Scientist: Which surface of the target, a PD(D/E)XK endonuclease domain-containing protein, does this minibinder cover?

The target sequence is MAHETAKVGAVSEQLAVAILMANGWDVNIPVAVEAYDLIAEDPEDKRLKRIQVKTVKVRKDAGNKGQLVIKGVKSSGKVYTEDEAHYLAGLYGTYLFLVPNTGQTEYAAKDATQACKKWRTLTLDKRN

The starting binder is SLNSFVAELVERALEIVEEAKSQEEAAARLIRLFRRARREYLRENAEELGSRRGRRKARRRLSAILVALGVLLLEKGGFDDPEEAEKVIERFQ

Predicted starting complex, target first:
Amino acid sequence: MAHETAKVGAVSEQLAVAILMANGWDVNIPVAVEAYDLIAEDPEDKRLKRIQVKTVKVRKDAGNKGQLVIKGVKSSGKVYTEDEAHYLAGLYGTYLFLVPNTGQTEYAAKDATQACKKWRTLTLDKRN
Amino acid sequence: SLNSFVAELVERALEIVEEAKSQEEAAARLIRLFRRARREYLRENAEELGSRRGRRKARRRLSAILVALGVLLLEKGGFDDPEEAEKVIERFQ
């Protein structure tokens, strides 16, 4: 609720950029805020990564209720190939989940707790 | 660079959120910080930005990042009152 309301005046890509920068990523793209294909230097290995920003979906069907899903497809329905994106970045509240792109149509976690364990997770916390 | 500028700004902004006694205090202090930081960044980089069009683009980009930071930081600090988050957006832009 709060994260949905708080985002009314902001583009999801800009939220992801803010979280990446706060976590030491050197984001090299773009002047316009409507950018959707980010390139940023990962502080862990100092390599440039191509990142596609996605909003996390929460499943509502009976067999998978509460499951968090990040779609690995473009608007065309085609997957992002490994050459097109290193990470799919799932925006969920104030968390950004970095999911390695392995060419799948979707990536899932049982709930937010599993997502944080399963995927590299960036937040807005003071650095330890 | 813009990246290091934002990273340092976030550290100062987190201190504000931690110290503030209310969401209204946090929002007011964040807005003041962000307006000063935006002005300083644009001034310090005026030569590299060159034209009036370049400066306007940079201001818009930085403003969008700062709005996003303000919203995220208020939520992170436990200040999740939608009216206060909306005030951050309205007062900054």

Colleague: The binder's first and third helices lie over a largely nonpolar target helix running through L15, A18 and M21, along with a neighboring strand and loops. Charged target residues, including D26 and K126, line the rim. All structures here, and all verdicts on whether binding rises, falls or holds, come from computation rather than measurement.

Scientist: Taking the starting design as the baseline, what do A68F and L69F do in helix 3?

Colleague: The pair scores below the baseline. Binder A68 rests against target Q14 and L15, and binder L69 against target A18. With both phenylalanines, no reliable bound structure emerges. The rings may crowd the target helix, though either alone could be responsible.

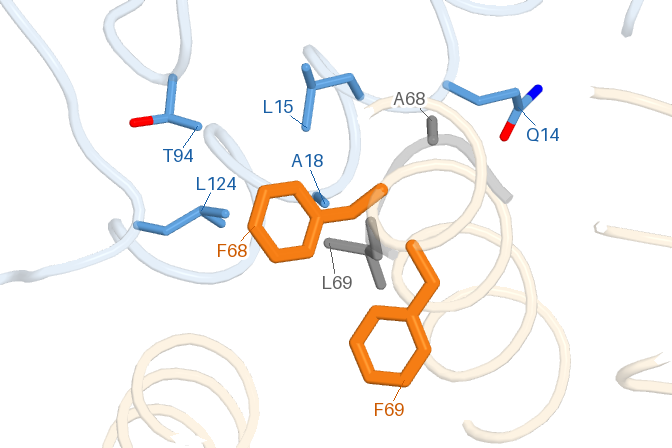
A68F and L69F near target Q14, L15 and A18, with old side chains in gray, new ones in orange and target residues in blue. Each close-up shows one of several predicted models, with close polar atoms joined by dashes; the text goes by what most predictions agree on, which may be fewer bonds.

Scientist: What about L2E and E18L in helix 1?

Colleague: Together they are computed to be unfavorable, and the binder's placement becomes uncertain. Binder L2 lies against target M21, while binder E18 forms a salt bridge with target K126. One edit puts charge at a greasy contact and the other removes a charge pair, so both are plausible causes.

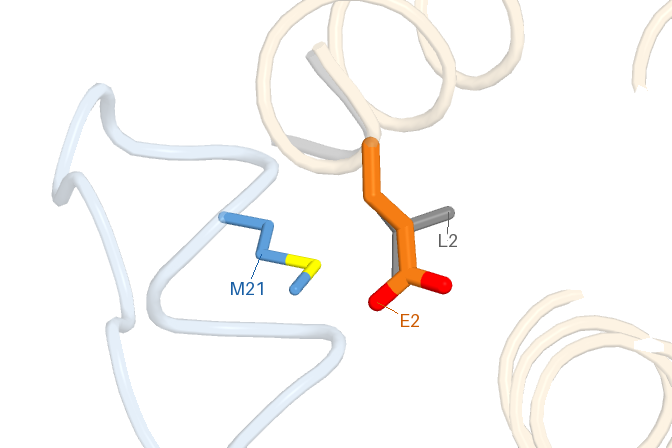
L2E beside target M21, with the variant laid onto the earlier pose.

Scientist: And N3Y, near the start of that helix?

Colleague: It ranks lower. Binder N3 hydrogen-bonds to target D26, whereas the tyrosine variant has no dependable pose. Its ring is probably too bulky beside the target strand.

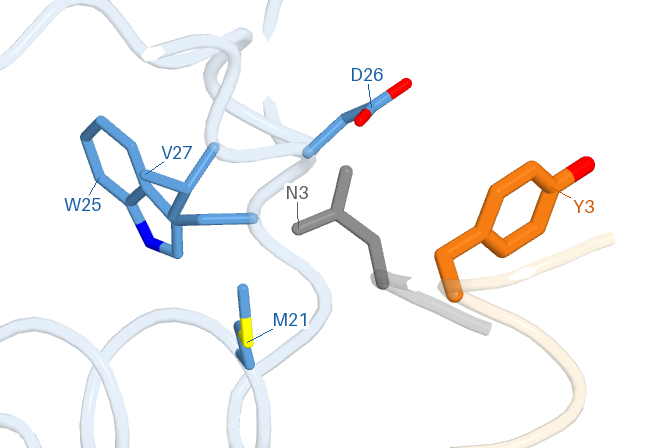
N3Y near target M21, W25, D26 and V27, with the variant laid onto the earlier pose.

Scientist: How does K57R fare in helix 3?

Colleague: It is expected to enhance affinity and becomes the baseline. Binder K57 leans on target V31, yet the arginine makes no lasting contact. Elsewhere, binder I65 now meets target V17. The helix may settle differently, but the arginine's own contacts don't explain the gain.

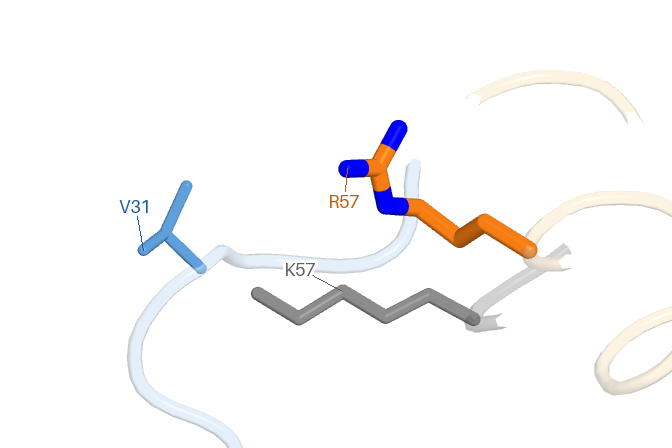
K57R near target V31.

Scientist: What happens with A7I in helix 1 and D80L in a loop?

Colleague: That variant scores far below the baseline. Binder A7 only grazes target M21 and A22, and binder D80 grazes target A2. The larger nonpolar residues yield no trustworthy complex, and this trial cannot separate their effects.

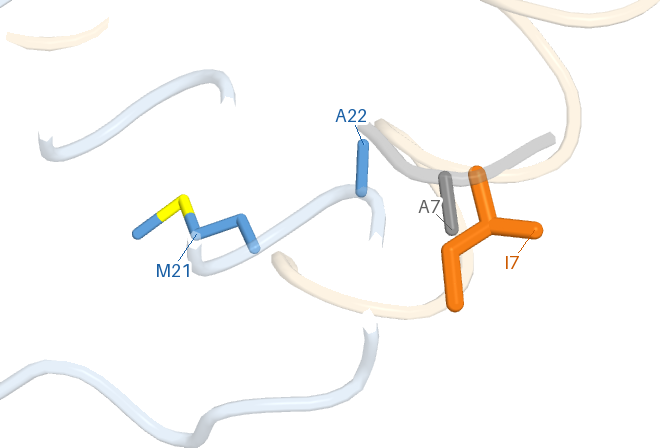
A7I beside target M21 and A22.

Scientist: And L69I alone?

Colleague: It is computed to be strongly unfavorable. Binder L69 sits against target A18 and L124, while the isoleucine version cannot be placed with confidence. Isoleucine is the same size but branches closer to the backbone, so shape probably matters here as well as hydrophobicity.

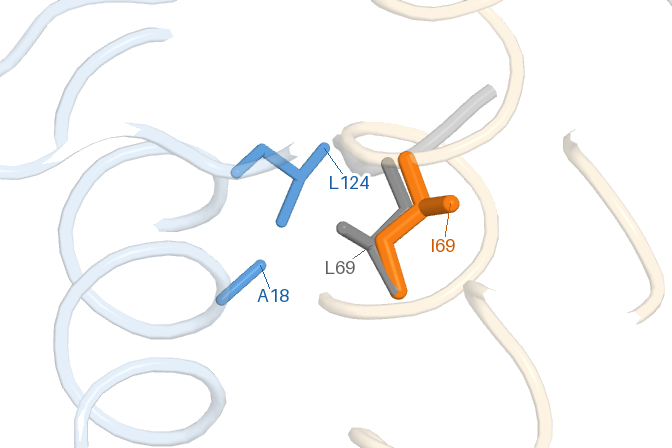
L69I near target A18 and L124.

Scientist: What does E18W do?

Colleague: It is expected to reduce affinity sharply, and the pose becomes doubtful. Tryptophan cannot replace the glutamate's salt bridge to target K126. Together with the earlier trial containing E18L, this suggests that the lysine is better matched by a negative charge than by nonpolar surface.

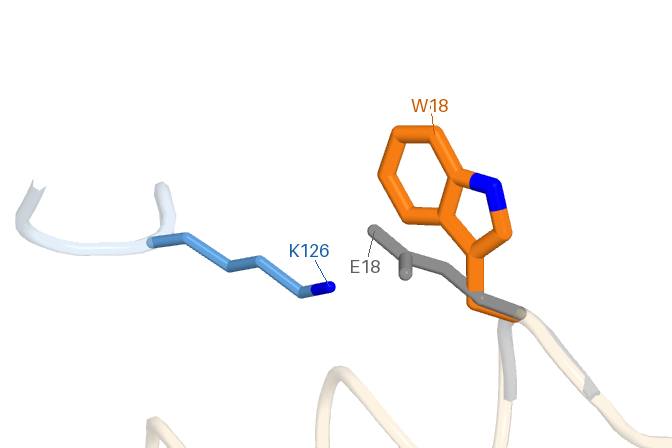
E18W near target K126, with the variant laid onto the earlier pose.

Scientist: How about R61Q in helix 3?

Colleague: It ranks higher and is carried forward. Binder R61 rests on target I29, while the shorter, neutral glutamine just brushes target V31. Those contacts offer no clear reason for the improvement.

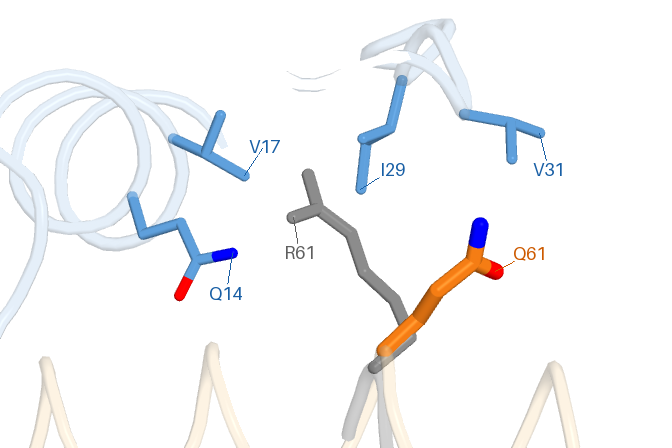
R61Q near target Q14, V17, I29 and V31.

Scientist: And P82E in helix 4?

Colleague: It scores about level with the baseline, so proline stays. Neither side chain keeps in touch with the target, which may be why the added charge matters little.

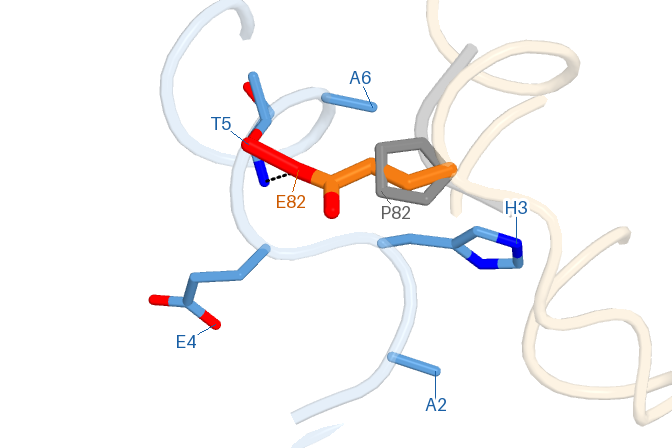
P82E with target residues A2 through A6.

Scientist: What comes of N3D with A85Y in helix 4?

Colleague: The pair ranks far lower, with no credible docked structure. In this baseline, binder N3 only skims target M21 and W25, and binder A85 skims target A6. Aspartate could be repelled by nearby target D26, or tyrosine could be too large, but neither is tested alone.

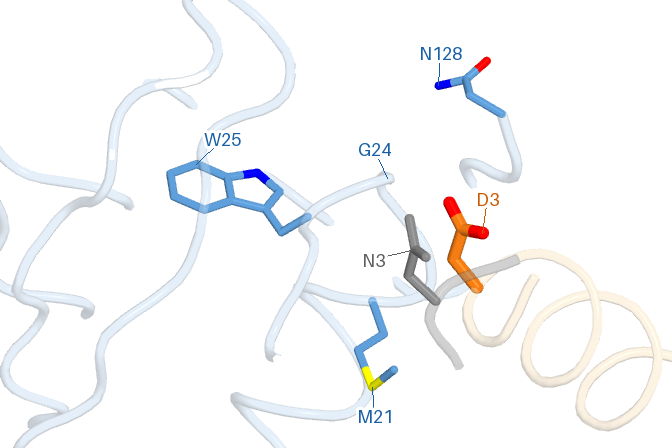
N3D near target M21, G24 and W25.

Scientist: And N3S?

Colleague: It is computed to be favorable, giving a new baseline. Where asparagine made only glancing contact, serine lies against target M21 and hydrogen-bonds to D26 and the backbone of W25 and V27. A small hydroxyl side chain seems able to approach the strand closely without bringing bulk or charge. Binder L69 also shifts its packing from target A18 to L124.

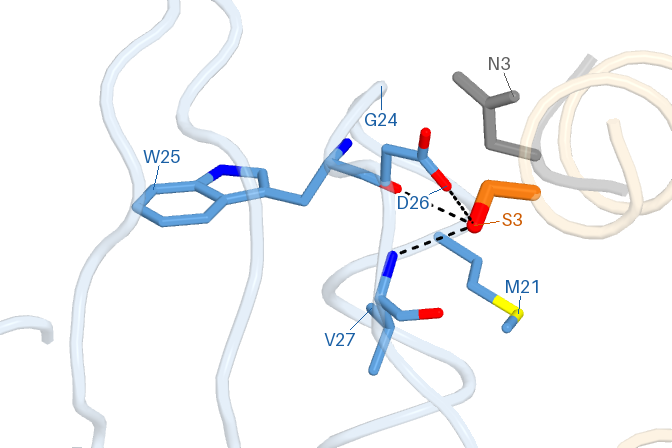
N3S near target M21, W25, D26 and V27.

Scientist: What about A7H together with Q61R?

Colleague: The combination scores above the baseline, and both edits are kept. Histidine at binder position 7 settles against target A22 and G24, where alanine hardly reached M21 and A22. At binder position 61, glutamine brushed target I29 and P30, and the restored arginine brushes I29. Binder L69 loses its contact with target L124. Histidine is the likelier contributor, but the edits arrive together.

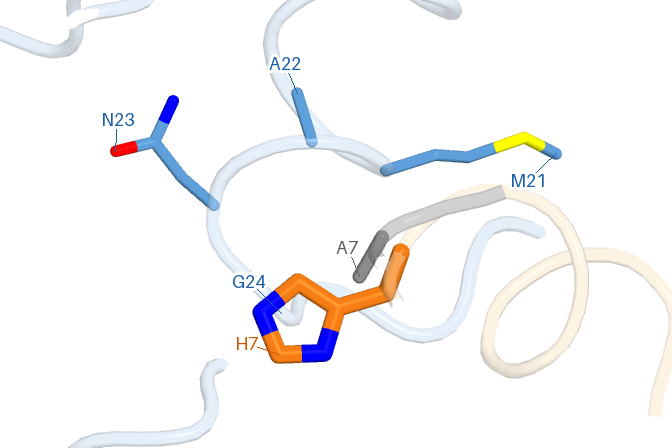
A7H beside target M21, A22, N23 and G24.

Scientist: How does L72K do in helix 3?

Colleague: It is expected to reduce affinity greatly. Binder L72 nestles among target L15, I19, T94 and L124, and with lysine there is no convincing bound arrangement. Burying a charge in this mostly nonpolar pocket would cost it favorable contact with water, which likely explains the drop.

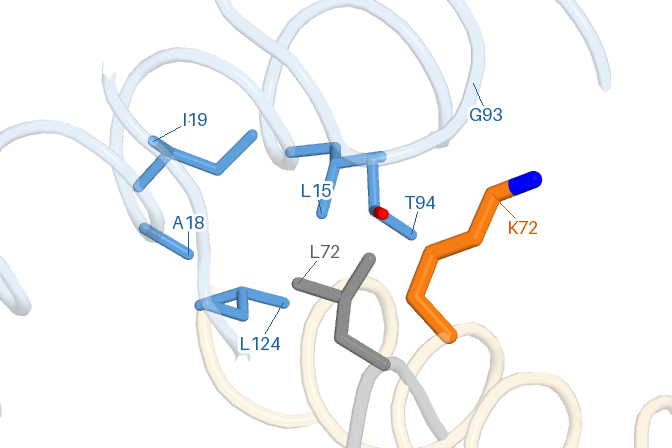
L72K among target L15, A18, I19, G93, T94 and L124.

Scientist: And R12T in helix 1, combined with R61Q?

Colleague: They rank about the same as the baseline, and neither is kept. Binder position 12 has no stable target contact with either residue. Q61 rests more fully on target I29 than arginine does, and binder R57 picks up target V31, without a net benefit. Glutamine's earlier advantage may depend on the surrounding sequence, or R12T may mask it.

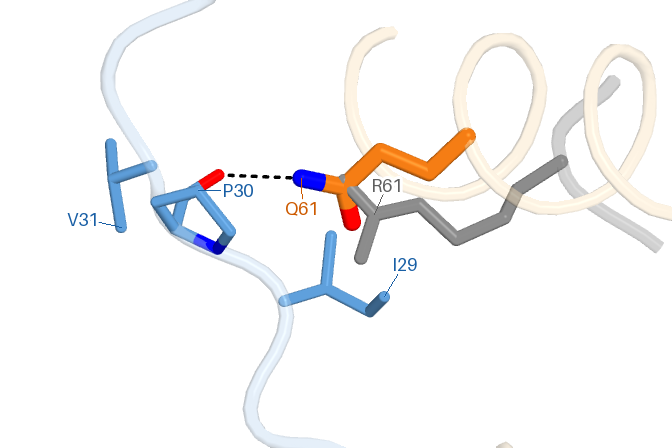
R61Q near target I29, P30 and V31.

Scientist: What does H7I do?

Colleague: It scores well below the baseline, a large drop. Histidine's fit against target A22 and G24 gives way to an unreliable pose. Both variants with isoleucine here fare poorly, suggesting that its branched, nonpolar shape suits the end of the target helix less than a flat, polar ring does.

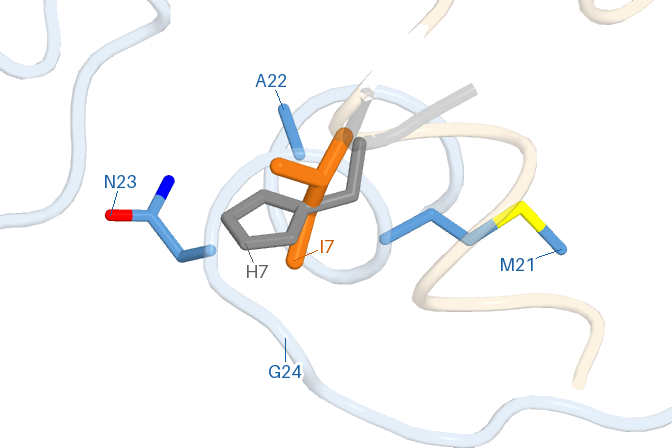
H7I beside target M21, A22, N23 and G24.

Scientist: How about V71I and L73A in helix 3?

Colleague: They are expected to enhance affinity and join the baseline. Binder V71 has no steady partner, but the longer isoleucine reaches target K7. Alanine at 73 gives up most of leucine's contact with target L124, which binder L69 regains. Binder H7 adds a hydrogen bond to the backbone of target A22, and binder L14 meets target D125. The interface appears to resettle, with the credit undivided between the edits.

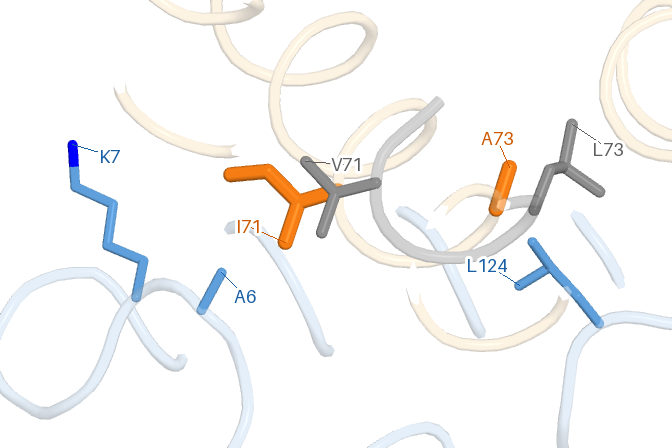
V71I and L73A near target A6, K7 and L124.

Scientist: And E18P with E83L in helix 4?

Colleague: That pair is computed to be unfavorable. Proline loses the salt bridge to target K126, and binder E11 and L14 also let go of that lysine. Binder H7 loses its hydrogen bond to target A22, though it gains contact with M21, as binder K76 does with target D125. L83 merely grazes target V8, where glutamate had no steady partner. Proline's tendency to disrupt helices makes it the main suspect, though it isn't isolated.

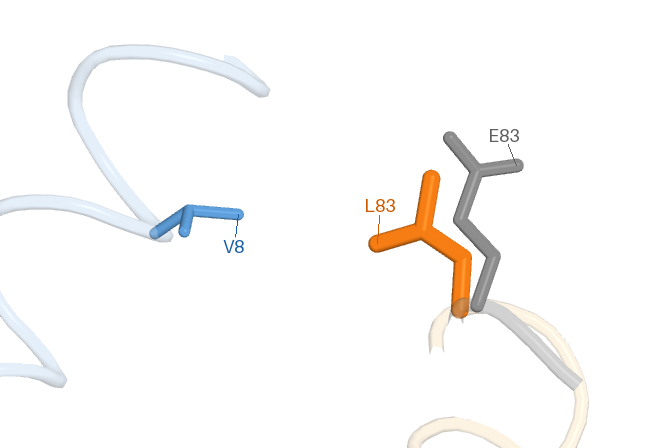
E83L near target V8.

Scientist: What about I71L?

Colleague: It ranks lower, so isoleucine stays. Binder I71 lies against target K7, but leucine makes no sustained contact. As with valine, its shape seems less suited to reaching the lysine, whose long side chain offers nonpolar surface.

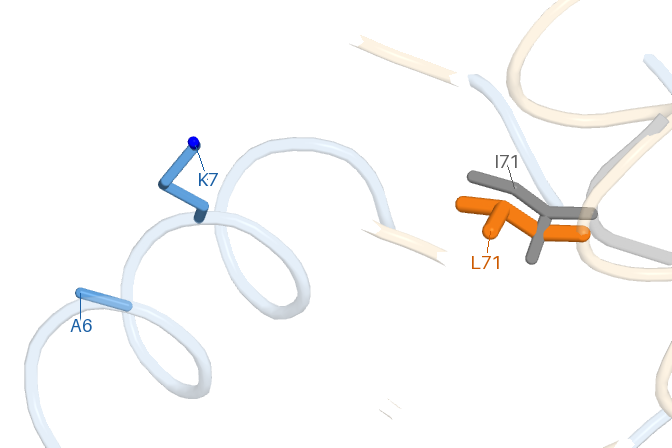
I71L near target A6 and K7.

Scientist: Which design comes out best overall?

Colleague: The one carrying N3S, A7H, K57R, V71I and L73A, with position 61 back at arginine. It ranks far higher than the start, and its interface is predicted with confidence.

Its sequence is SLSSFVHELVERALEIVEEAKSQEEAAARLIRLFRRARREYLRENAEELGSRRGRRRARRRLSAILVALGILALEKGGFDDPEEAEKVIERFQ

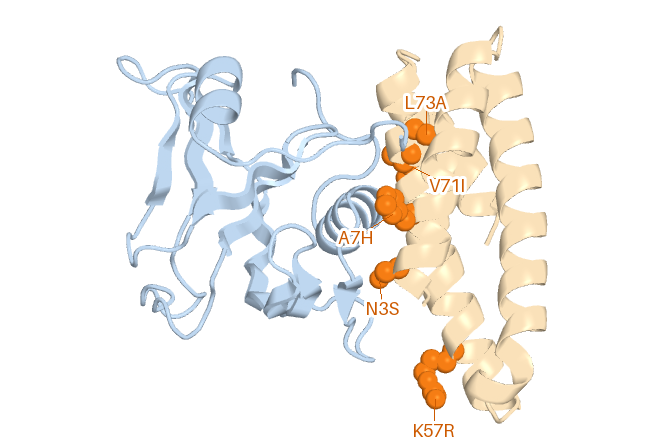
The whole final complex, with the target in pale blue, the binder in pale orange and side chains that differ from the start as orange spheres.

Scientist: So what does this target want from a binder?

Colleague: The predictions favor a closely fitted nonpolar center on helix 3. That means leucine at binder position 72 for the pocket around target L15 and I19, leucine at 69 against target L124, and isoleucine at 71 against target K7. Binder I65 and the small A68 cover more of the target helix.

On helix 1, they favor a small hydrogen-bonding serine at 3 for target D26 and the adjoining backbone, histidine at 7 by target A22, and glutamate at 18 opposite target K126. Binder position 61 accepts arginine or glutamine, and 82 tolerates glutamate.

The predictions argue against charge at binder position 72, isoleucine at 7 or 69, leucine at 71, a bulky ring at 3, paired rings at 68 and 69, and giving up the salt bridge at 18.